# Shaping an antibody against 8-oxo-dGTP diphosphatase

Our target is 8-oxo-dGTP diphosphatase from Gammaproteobacteria, an enzyme that breaks down an oxidized nucleotide before it can enter DNA. The site spans loops, strands and helices, mixing aromatic and aliphatic side chains with polar groups.

Target sequence: MKTIHAVAGILMRNSRLLVAERPKGKPYSGFWEFPGGKIEQNESGESALKRELQEELGIEVMAASHLFDHTYSYPDKIVHLEIWLVAEFSGEPKSLENQAIQWLTREEILSLPLLEGNWPVMDKLVSIF

Starting antibody Fv: VH: EVQLVESGPGLVKPSETLSLTCTVSRFSIDDDYWTWIRQPPGKGLEWIGGIFPGGMTYYSSWAKSRVTISVDTSKNQFSLKLSSVTAADTAVYYCARLLFGPGKKQGAFDLWGQGTLVTVSS VL: DIQMTQSPSSLSASVGDRVTITCQSIKSLIRKLLGWYQQKPGKAPKLLIYEASKLQSGVPSRFSGSGSGTDFTLTISSLQPEDFATYYCAGLYLPPYRITFGQGTKVEIK

Folding the sequences together gives this model.
Amino acid sequence: MKTIHAVAGILMRNSRLLVAERPKGKPYSGFWEFPGGKIEQNESGESALKRELQEELGIEVMAASHLFDHTYSYPDKIVHLEIWLVAEFSGEPKSLENQAIQWLTREEILSLPLLEGNWPVMDKLVSIF
Amino acid sequence: EVQLVESGPGLVKPSETLSLTCTVSRFSIDDDYWTWIRQPPGKGLEWIGGIFPGGMTYYSSWAKSRVTISVDTSKNQFSLKLSSVTAADTAVYYCARLLFGPGKKQGAFDLWGQGTLVTVSS
Amino acid sequence: DIQMTQSPSSLSASVGDRVTITCQSIKSLIRKLLGWYQQKPGKAPKLLIYEASKLQSGVPSRFSGSGSGTDFTLTISSLQPEDFATYYCAGLYLPPYRITFGQGTKVEIK
């Protein structure tokens, strides 16, 4: 069974979090997730976070801190996800990969069809904040 | 007015495949969670599985090995195939919409088909 | 598998009685994604209560729902002759978008 290491960024503004919809034509199209991506070979989680958020959203991460890890088992793979708080960034987040993005309250996010592994992340975020 | 209609053969022979189609009218099948539920005679409701319009499917544990649910958005239909049937698969089969999404009544089966009896018999 | 246990299996009551039906989930329904449904013989189920406590449009106010976590309750404050039916709870579990029905409660009028 394959294990994938990935990062996700928690961006907060006015009590809202930034979430992204997986675009049409991709696996899990129409499901929502926190923005991020795979950690590449010889890449730290922080470096992966900065690279992925630049590529997907066009922002420069100025300050980030690791919050927690979460491992979720899908039928075909195990995903080890590092959750990072993006405390400071420059630029306005924009959809650069055809994903819809929205700033949503916690209640609004809980009404979305989240990617399965993001449900436990929401549970842990509530217990921290 | 009937908005979800189940169609397909009412009699299926053992070991064959049960095949049903749900036709959705007056609503687009382009979001929400579209599900199949069955009820054996005199027994309770049993969830079989469901499909999101993007193609992701989820099944009850017993259904995973025998059930395929699919959607055809161009026909506004979704379907159920249940293989290798036995007499235990005799039931009324319902299609139903489960609302899910921002601003909706969360996790509610708000629309149901009238149900169709499928009998498994030689 | 996640189980949903409904109690009682059946009950008899008189018109005007208060009826209480309970539903217990082994796994917590943190988001309260639990619905209550009424089914009459030969008919499809009808939604009464969604999100544990919210009344569906067109459903009489004598129906109410409560609960959170693992324990949920449907109450009919004053039973009417048209309330003779079987009642089901159903929970949506996240993840992995799984639904489980309770086994049902048959309400018979004395």

Binder residues carry HC for the heavy chain or LC for the light chain, and residues without a prefix are the target's. Numbering is sequential along each chain. Every structure and outcome here comes from computation rather than measurement. Each step edits the parent sequence, meaning the best design so far.

## Around F31, E116 and W119

HC F52 rests against F31 and P113, and LC L94 against W119. Does predicted binding get worse or better with HC F52G and LC L94F? Far worse, and we keep the parent. No reliable pose emerges. Losing the HC ring or crowding W119 could each be responsible.

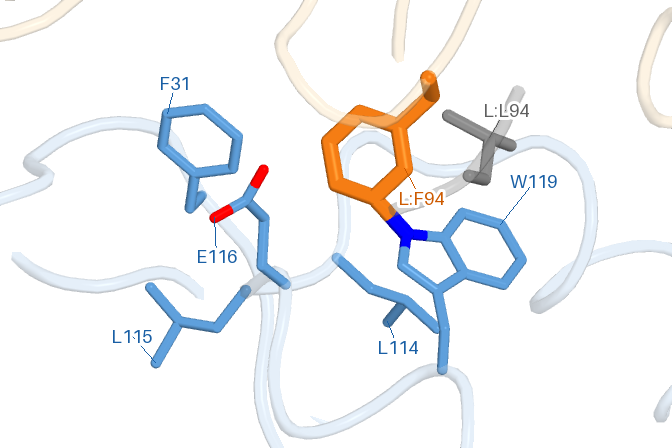
LC L94F near target F31, E116 and W119, with the old side chain gray, the new one orange and target residues blue. Here and below, any dashes link polar atoms that lie close in one sampled model; only those that persist from model to model count as bonds in the text.

HC Y58 touches F31 and hydrogen-bonds to E116, LC L94 meets W119, and LC R98 has no stable partner on the target. With HC Y58R, LC L94V and LC R98E, does the binder become less sticky? No, it is predicted to become stickier, and all three edits carry forward. HC R58 lies against P75 and forms a salt bridge with E116, LC V94 keeps W119, and LC E98 makes no lasting contact. The charge pair is a tempting explanation, but this step cannot separate the edits.

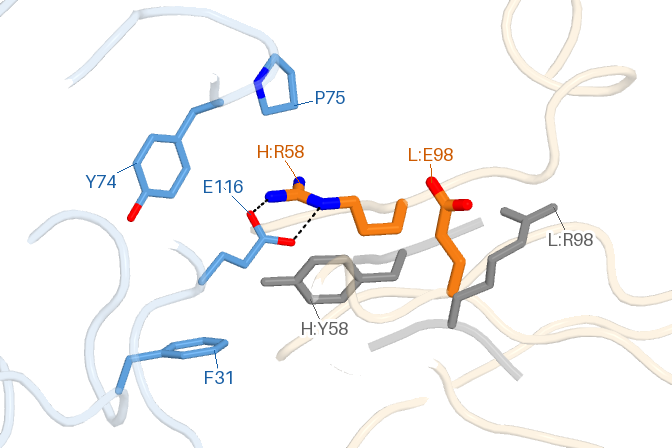
HC Y58R and LC R98E, with target F31, Y74, P75 and E116.

HC F52 now leans on F31, HC G54 grazes S29, and HC G101 brushes S111 and P113. Suppose we introduce HC F52A, HC G54L and HC G101Q: what happens to binding? It is expected to weaken sharply, so the parent stays. The variant has no convincing placement. Perhaps the ring is missed, or the loops cannot accommodate side chains where they had glycines.

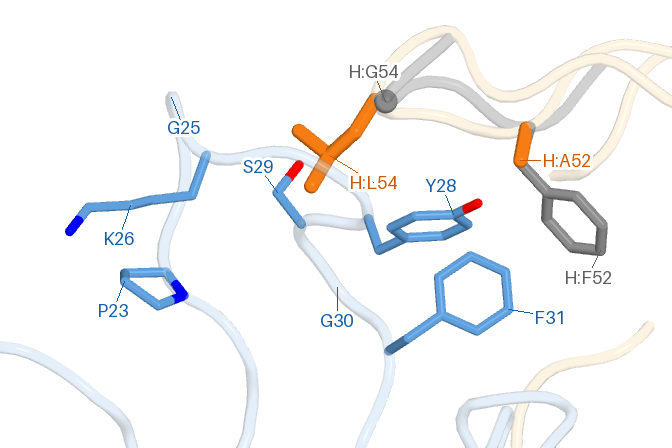
HC G54L and HC F52A laid onto the parent's pose, near target Y28, S29 and F31.

HC R58 contacts P75 and pairs with E116, while HC F100 sits on P113. Where does a variant with HC R58Y and HC F100L land relative to the parent sequence? Far below it in the prediction, and we discard it. Without a dependable pose, contacts cannot explain the drop. Since the starting design accommodates HC Y58, suspicion leans toward losing the ring against P113.

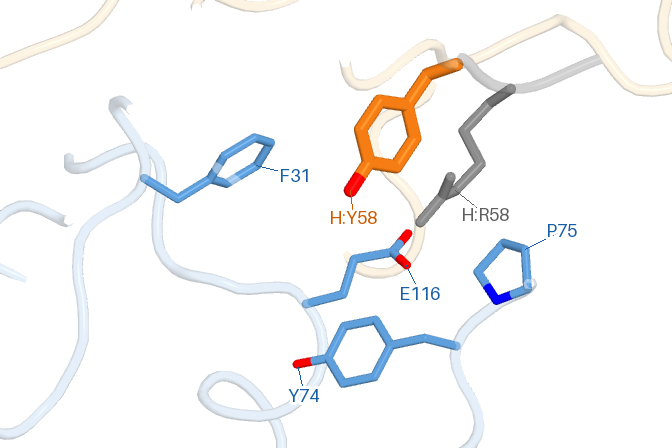
HC R58Y beside target F31, Y74, P75 and E116.

## The LC CDR3 loop

LC P96 only skims Y72 and E116. Is LC P96N deleterious to binding? Yes, severely so in the prediction, and the proline stays. This lone edit leaves no trustworthy pose. Proline restricts the backbone, so it may matter by positioning its neighbours, LC P95 and LC Y97, against the target.

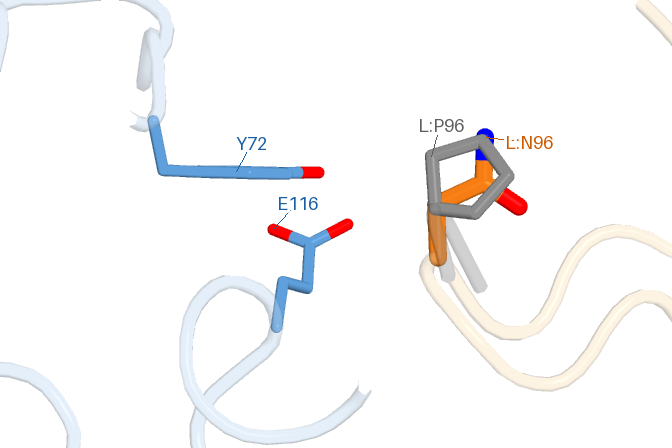
LC P96N beside target Y72 and E116.

LC Y97 touches F31 and E116 and hydrogen-bonds to W119 and the L114 backbone. HC Q106 grazes S111, and HC D30 has no persistent contact. Do HC D30E, HC Q106L and LC Y97N cost us anything? Yes, much predicted binding is lost, and none is kept. The complex becomes uncertain. Asparagine is probably too short to replace tyrosine's packing and hydrogen bonds, though the other edits may contribute.

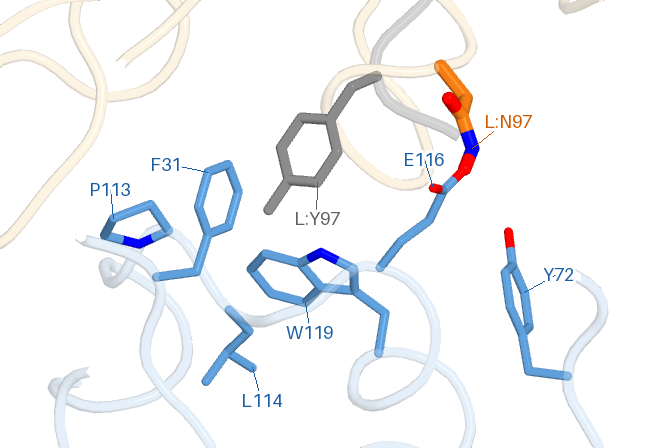
LC Y97N among target F31, L114, E116 and W119.

## Around L110, L112 and L114

HC P102 rests on L112, while HC G54 just reaches S29. Can you tell whether binding gets worse or better with HC G54N and HC P102I? Better, by prediction, and both join the parent sequence. HC N54 meets Y28 and F31 and hydrogen-bonds to the S29 backbone. HC I102 spreads across L104, E108 and L112, where its branched hydrocarbon plausibly covers the leucines more fully. Either edit could supply the gain.

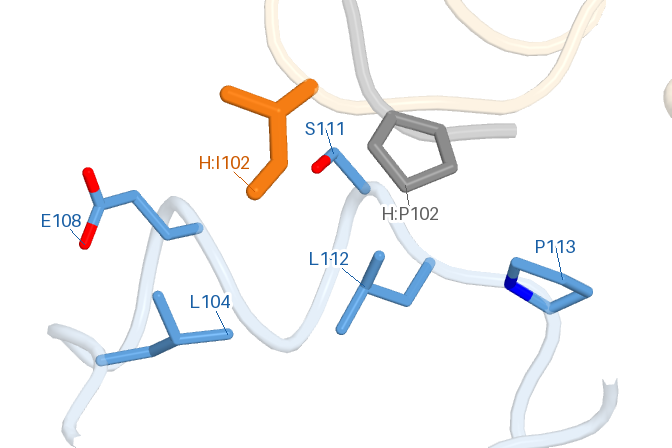
HC P102I beside target L104, E108 and L112.

LC R31 lies against W119. With LC R31S, does the binder become less sticky? No, it is modelled as stickier, and we keep the serine. LC S31 touches L110, while HC N54 loses its packing against Y28 and F31, and HC R58 leaves P75. The contacts alone do not explain the gain; a small residue may simply fit more easily here.

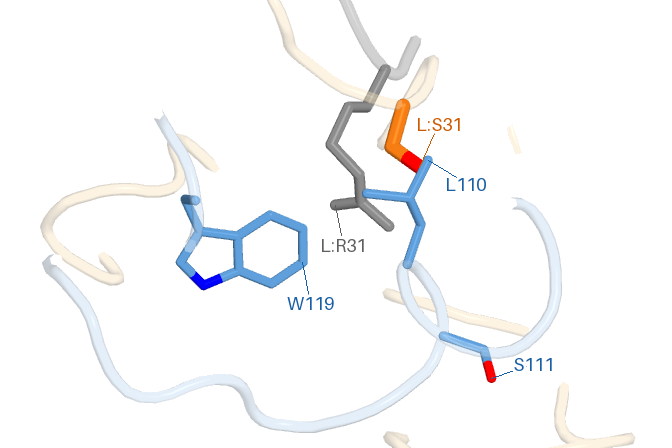
LC R31S near target L110, S111 and W119.

HC Q106 now touches S111 and hydrogen-bonds to the L110 and S111 backbone. LC Y97 nestles among F31, E116 and W119, still bonded to L114 and W119. Suppose we make HC Q106L and LC Y97W: what happens? Predicted binding weakens greatly, and the parent stands. No credible pose remains. Leucine lacks glutamine's amide, and tryptophan adds bulk while dropping tyrosine's hydroxyl, so either could break hydrogen bonds.

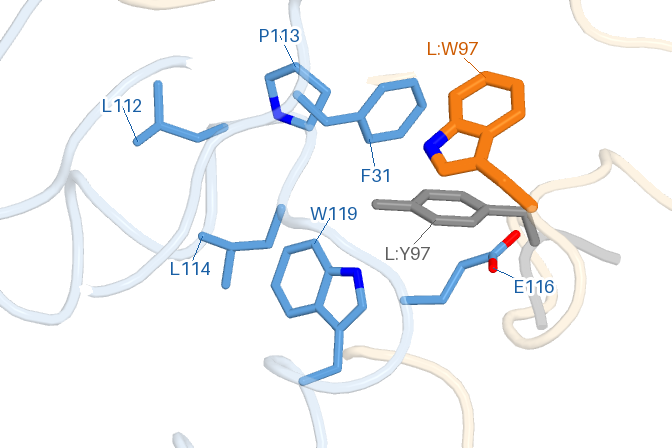
LC Y97W among target F31, L114, E116 and W119.

## HC CDR2 and the surrounding loops

HC R58 retains its salt bridge with E116, and LC L33 makes no regular target contact. Where do HC R58Y and LC L33P put us relative to the parent sequence? Above it in predicted binding, so both carry forward. HC Y58 lies against E116 and hydrogen-bonds to it, and HC F100 gains L112. LC P33 has no steady partner, though it might reshape its loop. HC R58Y has now accompanied both a loss and a gain, which suggests that the surrounding sequence matters and the salt bridge is dispensable.

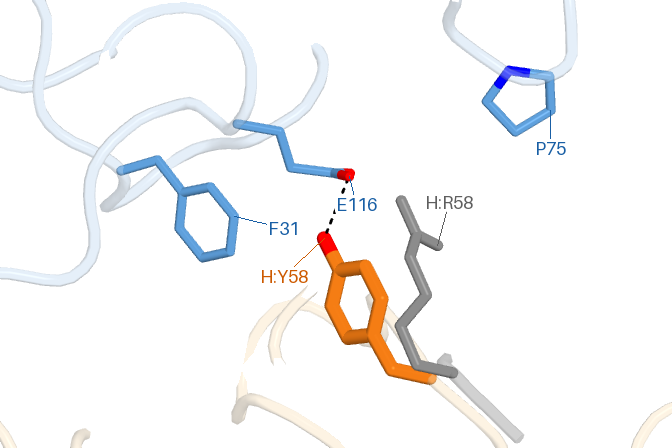
HC R58Y near target F31, P75 and E116.

HC F52 contacts F31 and P113, and HC M56 contacts Y28 and F31. Are HC F52L and HC M56L deleterious together? Yes, strongly so by prediction, and neither is retained. The binder finds no assured placement. Both positions remain hydrophobic, so shape probably matters: branched leucine may substitute poorly for a flat ring or a flexible methionine.

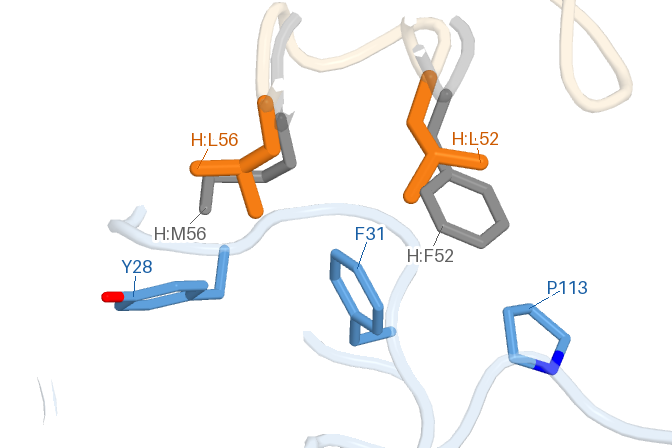
HC M56L and HC F52L beside target Y28, F31 and P113.

HC Y58 hydrogen-bonds to E116, and HC G101 bonds through its backbone to S111. Do HC Y58S and HC G101I cost us anything? Yes, a great deal of computed binding, so we keep the parent. The pose is again unresolved. Serine may fall short of E116, or isoleucine may obstruct the close backbone approach to S111.

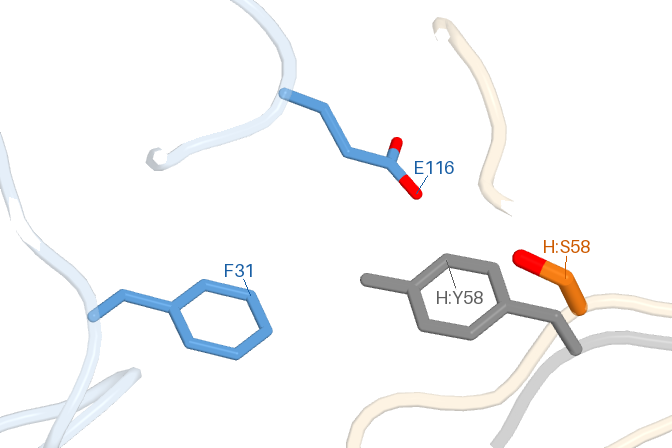
HC Y58S beside target F31 and E116.

## The surface from L104 to W119

HC I102 covers L104, E108 and L112, and its backbone hydrogen-bonds to S111. Does binding get worse or better with the reversal HC I102P? Worse, the prediction says, and isoleucine stays. Proline reaches only L112. Elsewhere LC I30 gains W119, and LC E51 comes near the like-charged E107. This isolated edit supports isoleucine's value, probably through broader packing and a backbone NH that proline lacks.

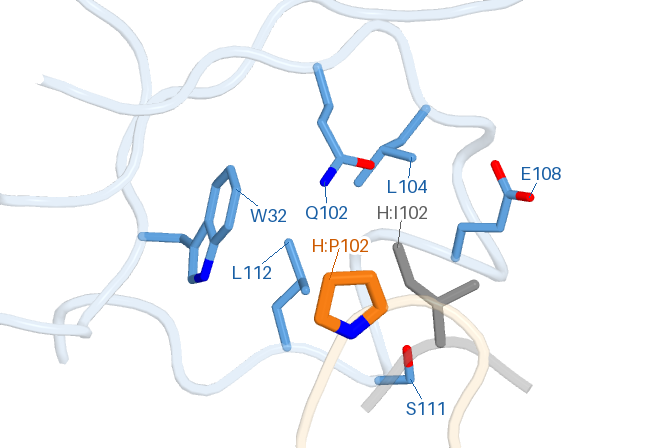
HC I102P near target L104, E108, S111 and L112.

LC S31 touches L110 and W119, and LC V94 also meets W119. With LC S31Y and LC V94F, does the binder become less sticky? Yes, far less in the prediction, and both are dropped. The rings keep the same partners, but HC F100 loses L112, LC P95 loses P120, and LC Y97 loses E116. Extra bulk around W119 may push neighbouring contacts apart.

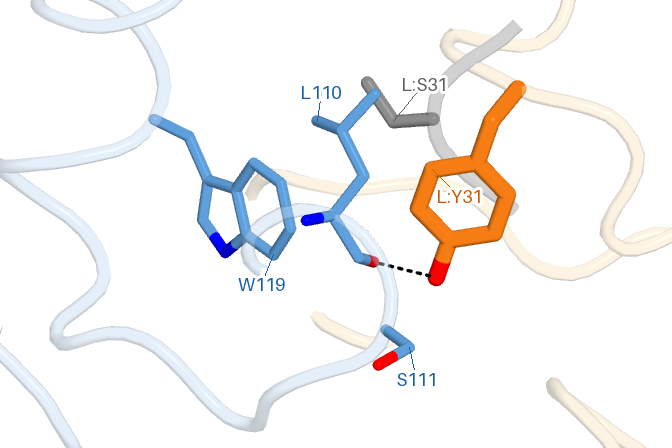
LC S31Y near target L110, S111 and W119, with the old binder laid onto the new pose.

HC Y58 both packs against E116 and hydrogen-bonds to it. Suppose we introduce HC Y58W alone: what happens to binding? It is predicted to weaken drastically, so tyrosine remains. There is no reliable pose to inspect. Both tyrosine and flexible arginine can present a donor to E116, whereas the broad, rigid indole may not fit in a suitable orientation.

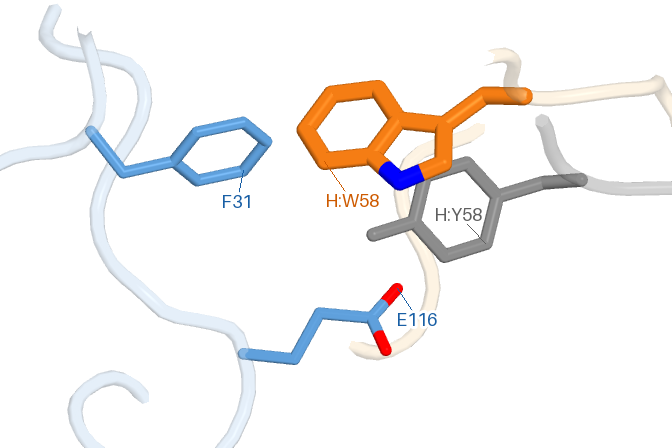
HC Y58W beside target F31 and E116.

## The whole interface

The best design carries HC G54N, HC P102I, LC R31S, LC L33P, LC L94V and LC R98E, with HC Y58 restored. Its predicted binding is far better than the start's, and its interface is modelled with confidence.

Final sequence: VH: EVQLVESGPGLVKPSETLSLTCTVSRFSIDDDYWTWIRQPPGKGLEWIGGIFPNGMTYYSSWAKSRVTISVDTSKNQFSLKLSSVTAADTAVYYCARLLFGIGKKQGAFDLWGQGTLVTVSS VL: DIQMTQSPSSLSASVGDRVTITCQSIKSLISKPLGWYQQKPGKAPKLLIYEASKLQSGVPSRFSGSGSGTDFTLTISSLQPEDFATYYCAGLYVPPYEITFGQGTKVEIK

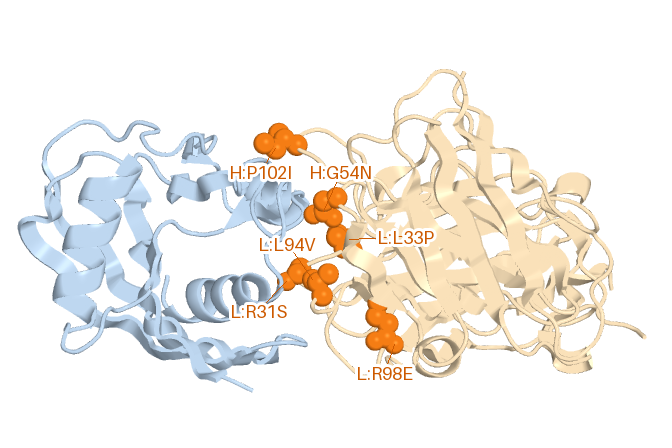
The final complex, with the target pale blue, the binder pale orange and side chains that differ from the start as orange spheres.

What does this target want? Across Y28, F31 and P113, the predictions favor aromatic HC F52 and HC F100 with flexible HC M56. They favor branched, hydrophobic HC I102 over L104 and L112, and a hydrogen-bond donor facing E116, with HC Y58 in the best design and arginine also accommodated. HC N54, HC G101, HC Q106 and LC K32 supply close or polar contacts around S29, L110 and S111, though none is tested alone.

Around W119, they favor small LC S31, modest aliphatic LC V94, the proline pair LC P95 and LC P96, and LC Y97 with its ring and hydroxyl.

The clearest things to avoid, each isolated by a single edit, are tryptophan at HC 58, proline at HC 102, arginine at LC 31 and asparagine at LC 96. Combined edits also caution, less directly, against stripping the HC phenylalanine rings, enlarging HC G101, replacing LC Y97 or crowding W119 with more aromatic side chains.